Designing a minibinder against class 2 lysyl-tRNA synthetase from Ectothiorhodospira

Target sequence: MDKSRLYRHAKELRQQSTDAENLLWYHLRGRRMWGLKFRRQKVIGPYIVDFVCIEAGLIIEADGGQHADRCLRDSERSAFLEQRGFEVLRFWNHEILLETECVLRQIWEVLDRRG

Starting binder: SKSYDELFAELEQVFAEADKVAGDKVLLLAKGQEALRVMKEALAAAKSPSEASKVEREFEPKLSEVIAKLLQ

All structures and binding outcomes here are computed, not measured.

1. What is the effect on binding, of methionine in place of Val26, histidine in place of Leu36 and asparagine in place of Lys40 in the starting binder, our reference? Prediction: Negative. In helix 2, Leu36 nestles against target Trp92, His94, Glu95, Leu98 and Glu99; histidine keeps only His94, with a hydrogen bond, and Leu98. Asn40 loses lysine's salt bridge to target Glu95, and position 26 stays out of contact. The binder shifts, and its Ser64 trades target His94 for Glu12 and Gln16, apparently too little compensation.

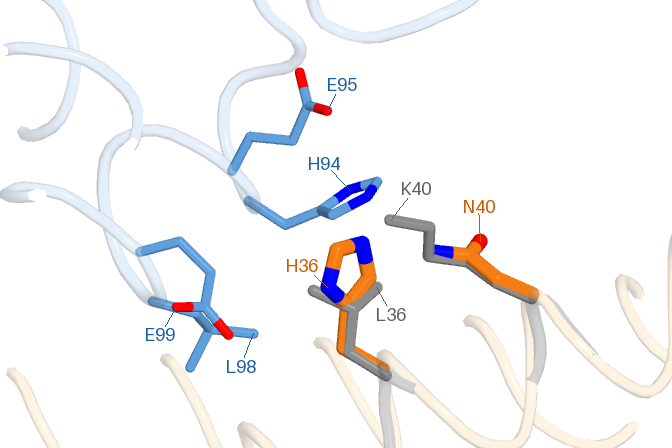
Histidine for Leu36 and asparagine for Lys40 near target His94, Glu95 and Leu98, with old side chains gray, new ones orange and target residues blue. Throughout, dashed lines are the polar contacts of just the one model drawn; the discussion ignores those that don't recur across predictions.

2. Does binding improve or worsen with glutamine in place of Leu36, lysine in place of Glu56 and serine in place of Leu71? Prediction: It worsens greatly. No reliable pose emerges. In the reference, Glu56 of helix 3 touches target Gln66 and Leu71 has no steady partner. Polar glutamine may suit Leu36's largely hydrophobic site poorly, though the swaps cannot be separated.

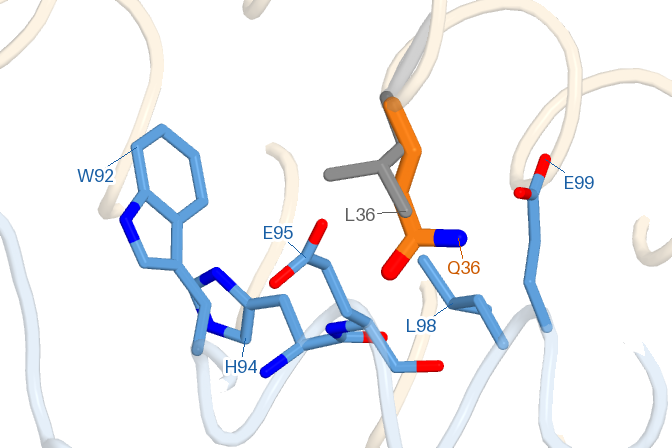
Glutamine for Leu36, overlaid on the reference pose near target Trp92, His94 and Leu98.

3. Do glutamate in place of Asp5, phenylalanine in place of Glu56 and leucine in place of Ile67 push affinity up or down? Prediction: Far down. The binder finds no convincing placement. Asp5 lies off the interface, but Ile67 of helix 3 rests on target His94, Leu97 and Leu98. Leucine's different branching might fit badly there, or phenylalanine might crowd target Gln66.

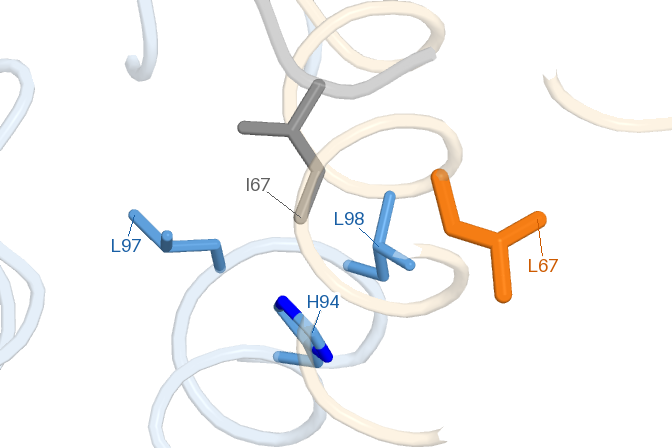
Leucine for Ile67, overlaid on the reference pose near target His94, Leu97 and Leu98.

4. Imagine the reference with valine in place of Ala30, glutamate in place of Ser64 and leucine in place of Gln72. How would its affinity compare? Prediction: Much lower. The complex cannot be modelled with confidence. Of these positions only Ser64 makes steady contact, a hydrogen bond to target His94, and a longer, charged side chain may not fit there.

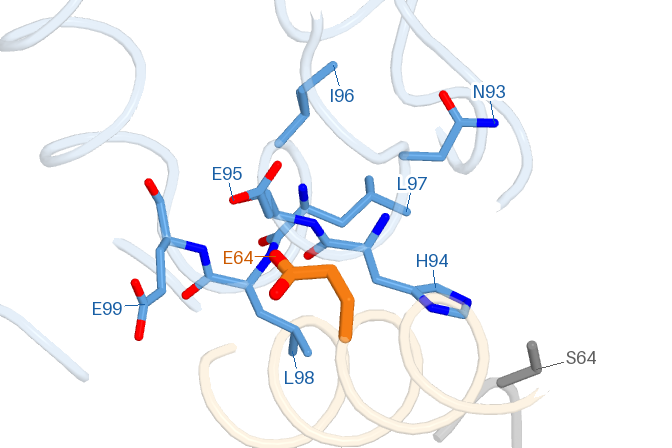
Glutamate for Ser64, overlaid on the reference pose near target His94 and Leu97.

5. True or false: isoleucine in place of Gln33, histidine in place of Leu43 and leucine in place of Glu56 would favor binding. Prediction: False; they strongly disfavor it. No dependable pose remains. Isoleucine cannot reproduce Gln33's hydrogen bond to the target's Leu98 backbone, and the other swaps alter residues touching target Trp92 and Gln66. Any could be responsible.

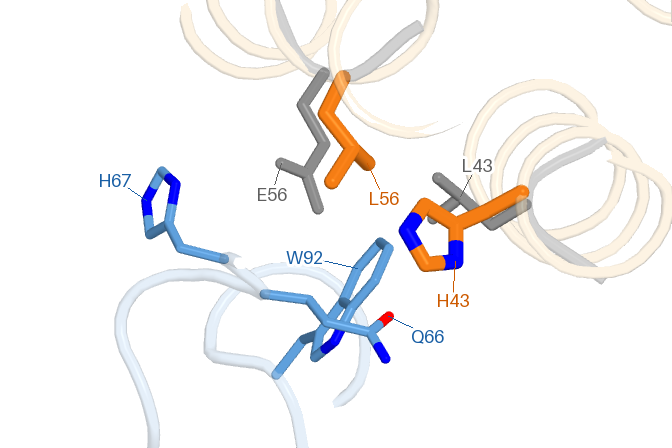
Histidine for Leu43 and leucine for Glu56, overlaid on the reference pose near target Gln66, His67 and Trp92.

6. What is the effect on binding of leucine in place of Lys40 and valine in place of Leu43? Prediction: Strongly negative. The binder's placement becomes uncertain. Uncharged leucine cannot form the salt bridge to target Glu95, and valine may be too short to reach target Trp92 as Leu43 does.

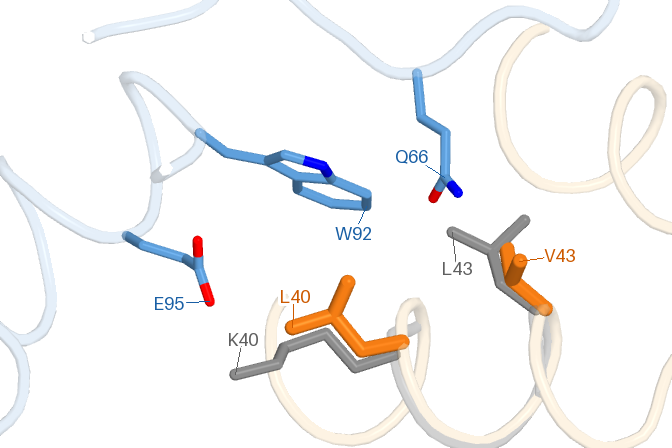
Leucine for Lys40 and valine for Leu43, overlaid on the reference pose near target Trp92 and Glu95.

7. Do serine in place of Lys25 and methionine in place of Gln33 improve or worsen binding? Prediction: They worsen it greatly. There is no trustworthy pose. Lys25 has no steady target partner, so suspicion falls on losing Gln33's amide, which bonds to the target's Leu98 backbone.

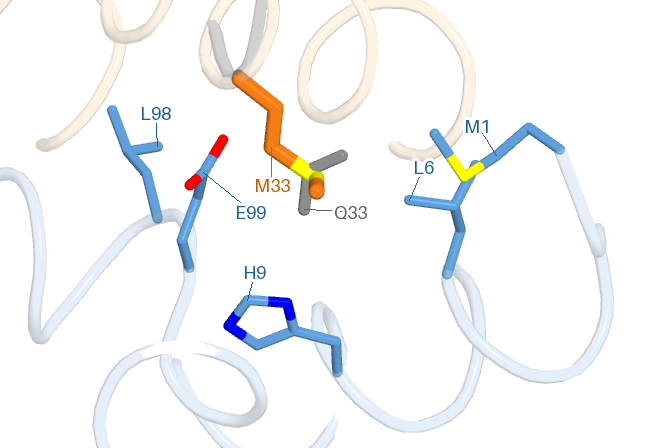
Methionine for Gln33, overlaid on the reference pose near target Leu98 and Glu99.

8. Which way do asparagine in place of Asp24 and glutamate in place of Ser53 push affinity? Prediction: Up. Neither loop position 24 nor position 53 in helix 3 steadily touches the target, before or after, so direct contacts do not explain it. The pose shifts, however: binder Glu60 hydrogen-bonds to target His9, Pro61 settles against that histidine, and Ser64 bonds to target Glu12 instead of His94. Both swaps carry forward into a new reference.

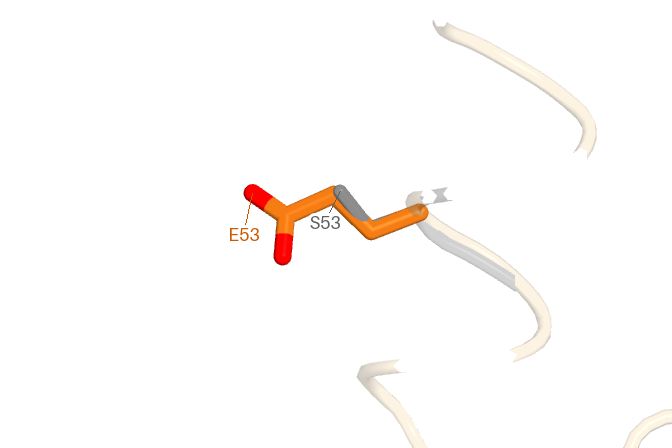
Glutamate for Ser53, with no target residue close enough to draw.

9. Imagine changing only two residues: isoleucine in place of Leu36 and lysine in place of Ile67. How would affinity compare? Prediction: Much lower than the reference. No credible pose is found. Ile67 now lies against target Gln16, His94, Leu97 and Leu98, where burying a charge is probably costly. Isoleucine may also fit Leu36's site less well.

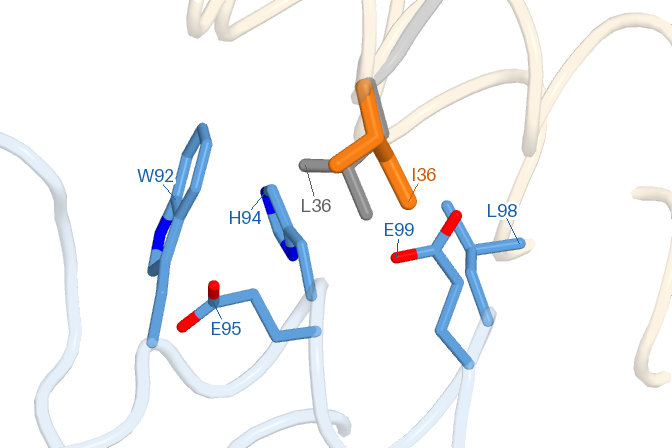
Isoleucine for Leu36, overlaid on the reference pose near target Trp92, His94 and Leu98.

10. True or false: proline in place of Glu60 and leucine in place of Glu65 would favor binding. Prediction: False; they disfavor it. Glu60 hydrogen-bonds to target His9 and His94, whereas proline merely touches Gln66 and may strain helix 3. Position 65 goes from grazing target Glu12 to resting on His9, and binder Ser64 returns from Glu12 to His94. The lost histidine bonds plausibly outweigh the added packing.

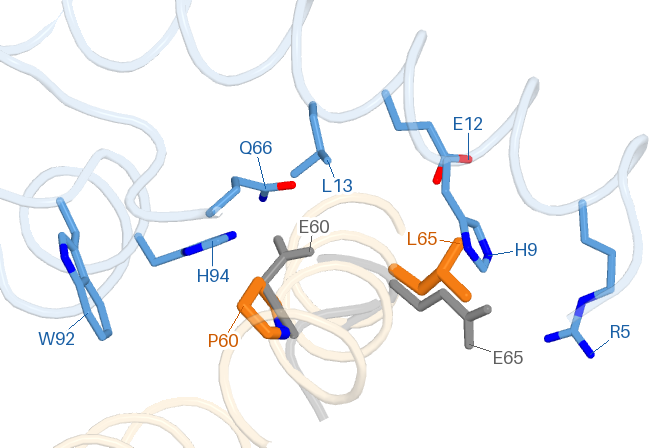
Proline for Glu60 and leucine for Glu65 near target His9, Glu12, Gln66 and His94.

11. What is the effect on binding of phenylalanine in place of Leu43, proline in place of Glu56 and glutamine in place of Glu65? Prediction: Strongly negative. Glu56 hydrogen-bonds to target His67 and the backbone of His67 and Ala68; proline only leans on Gly65 and Gln66. Position 43 moves from target Gln66 to Trp92, while position 65 still grazes Glu12. Binder Ser64 and Ala68 both release target Glu12. Losing these bonds may explain the drop.

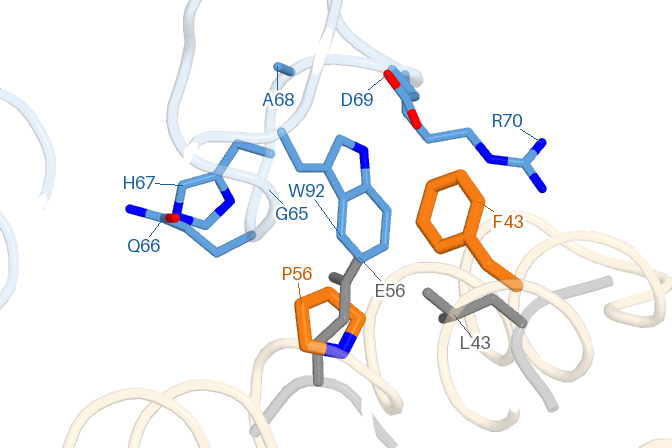
Phenylalanine for Leu43 and proline for Glu56 near target Gln66, His67 and Trp92.

12. Do phenylalanine in place of Leu29 and glutamate in place of Pro49 improve or worsen binding? Prediction: Neither; it looks neutral. Phenylalanine, in helix 2, firms up leucine's faint contact with target Leu98. Glutamate brushes target His67 and Ala68, much as proline brushes Ala68. These edge contacts seem to matter little, and the reference stands.

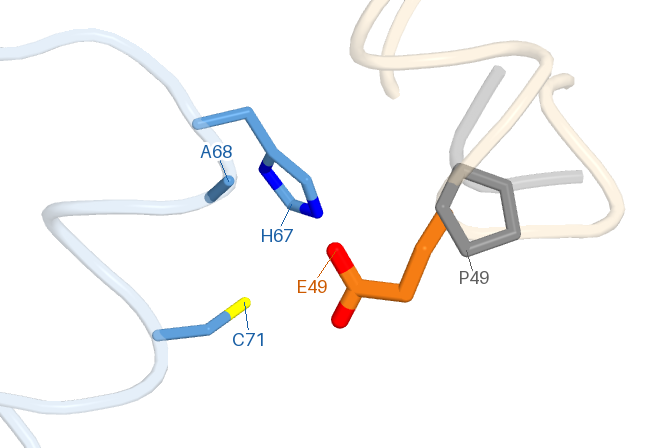
Glutamate for Pro49 near target His67 and Ala68.

13. Do valine in place of Leu29 and valine in place of Met39 push affinity up or down? Prediction: Far down. Shortening these helix 2 side chains removes a light touch on target Leu98 and Met39's contact with target Trp92. That seems little for so large a drop; valine's weak helix-forming tendency may contribute.

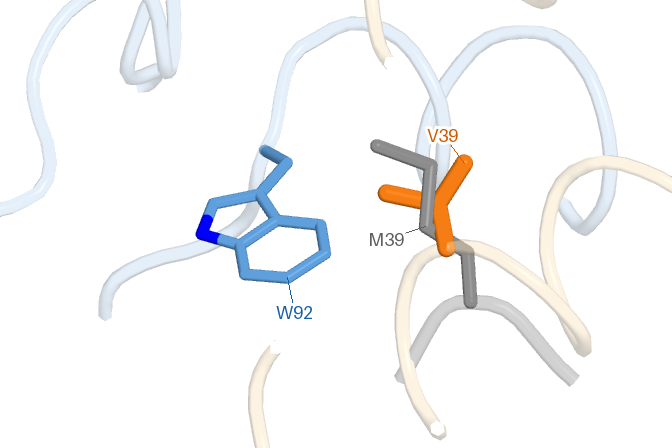
Valine for Met39 near target Trp92.

14. Imagine the reference with isoleucine in place of Leu36 and aspartate in place of Glu60. How would its affinity compare? Prediction: Much lower. Isoleucine keeps target His94, Glu95 and Leu98 but loses Trp92 and Glu99. The shorter aspartate touches target Gln66 instead of bonding to His9 and His94, and binder Ser64 releases target Glu12. Despite extra helix 2 packing elsewhere, shape and reach seem to matter even when chemistry is conserved.

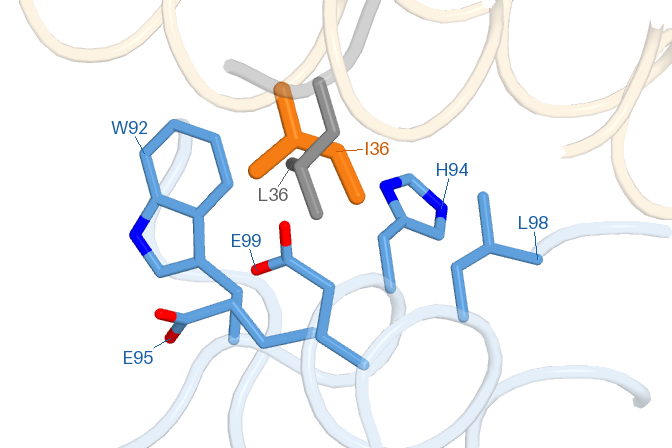
Isoleucine for Leu36 near target Trp92, His94 and Leu98.

15. True or false: leucine in place of Met39, isoleucine in place of Glu58 and alanine in place of Leu71 would favor binding. Prediction: True. The contacts do not explain why. Leucine only grazes target Trp92, position 58 remains out of contact, and alanine drops a faint touch on target Asp19. Binder Glu56 also stops leaning on target Gln66. Better packing within the binder is one possibility. All three swaps enter the reference.

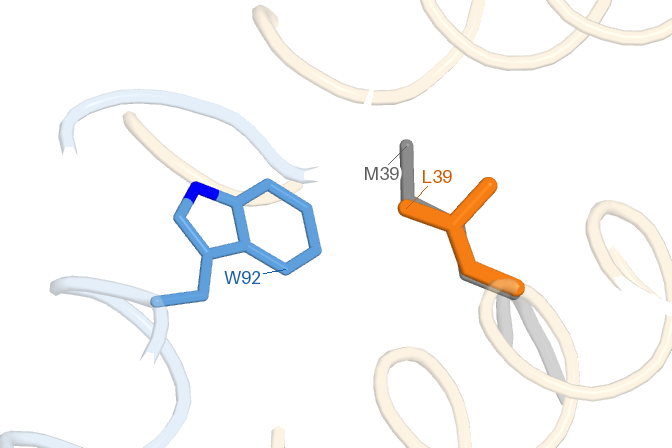
Leucine for Met39 near target Trp92.

16. What is the effect on binding of arginine in place of Gly32 and aspartate in place of Gln33? Prediction: Strongly negative. No pose can be assigned reliably. Gly32 just reaches target Leu98, so arginine may crowd it, and aspartate lacks the amide that Gln33 uses to bond to that residue's backbone.

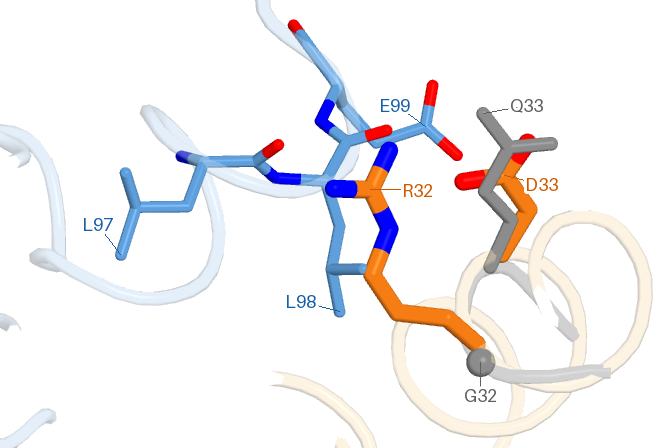
Arginine for Gly32 and aspartate for Gln33, overlaid on the reference pose near target Leu97, Leu98 and Glu99.

The best design comes from step 15 and is predicted to bind far better than the start, with a confidently modelled interface. It carries Asn24, Leu39, Glu53, Ile58 and Ala71.

Final binder: SKSYDELFAELEQVFAEADKVAGNKVLLLAKGQEALRVLKEALAAAKSPSEAEKVERIFEPKLSEVIAKLAQ

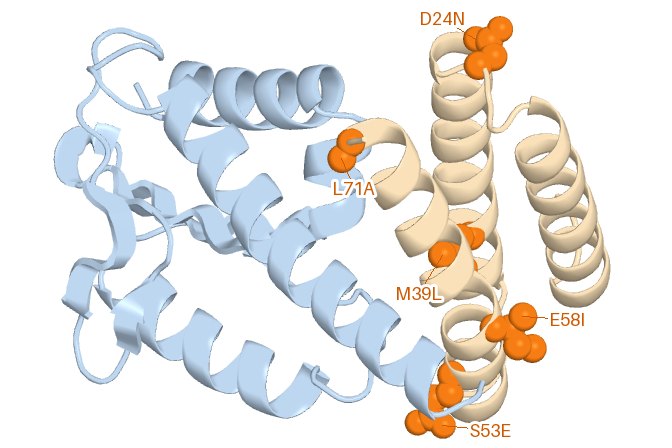
The final complex, with the target pale blue, the binder pale orange and side chains changed from the start as orange spheres.

The predictions favor a hydrophobic center, with binder Leu36, Leu63 and Ile67 covering target His94 and Leu98, and Leu36 also reaching Trp92. Around it, helix 2 offers Gln33's amide to the target's Leu98 backbone and the positive charges of Arg37 and Lys40 to target Glu99 and Glu95. Helix 3 supplies Glu60, long enough to bond to target His9 and His94, and a small polar Ser64 for target Glu12 and Gln16. Binder Pro61 and Ala68 add compact packing on target His9 and Glu12.

Since swaps always come in groups, individual blame is inferred. The predictions nonetheless argue against polar or differently branched residues at binder positions 36 and 67, against replacing Gln33, Lys40, Glu56, Glu60 or Ser64, and against valine at 39 or 43. The predicted gains come from swaps at the margin of the interface or away from it that leave the central residues intact.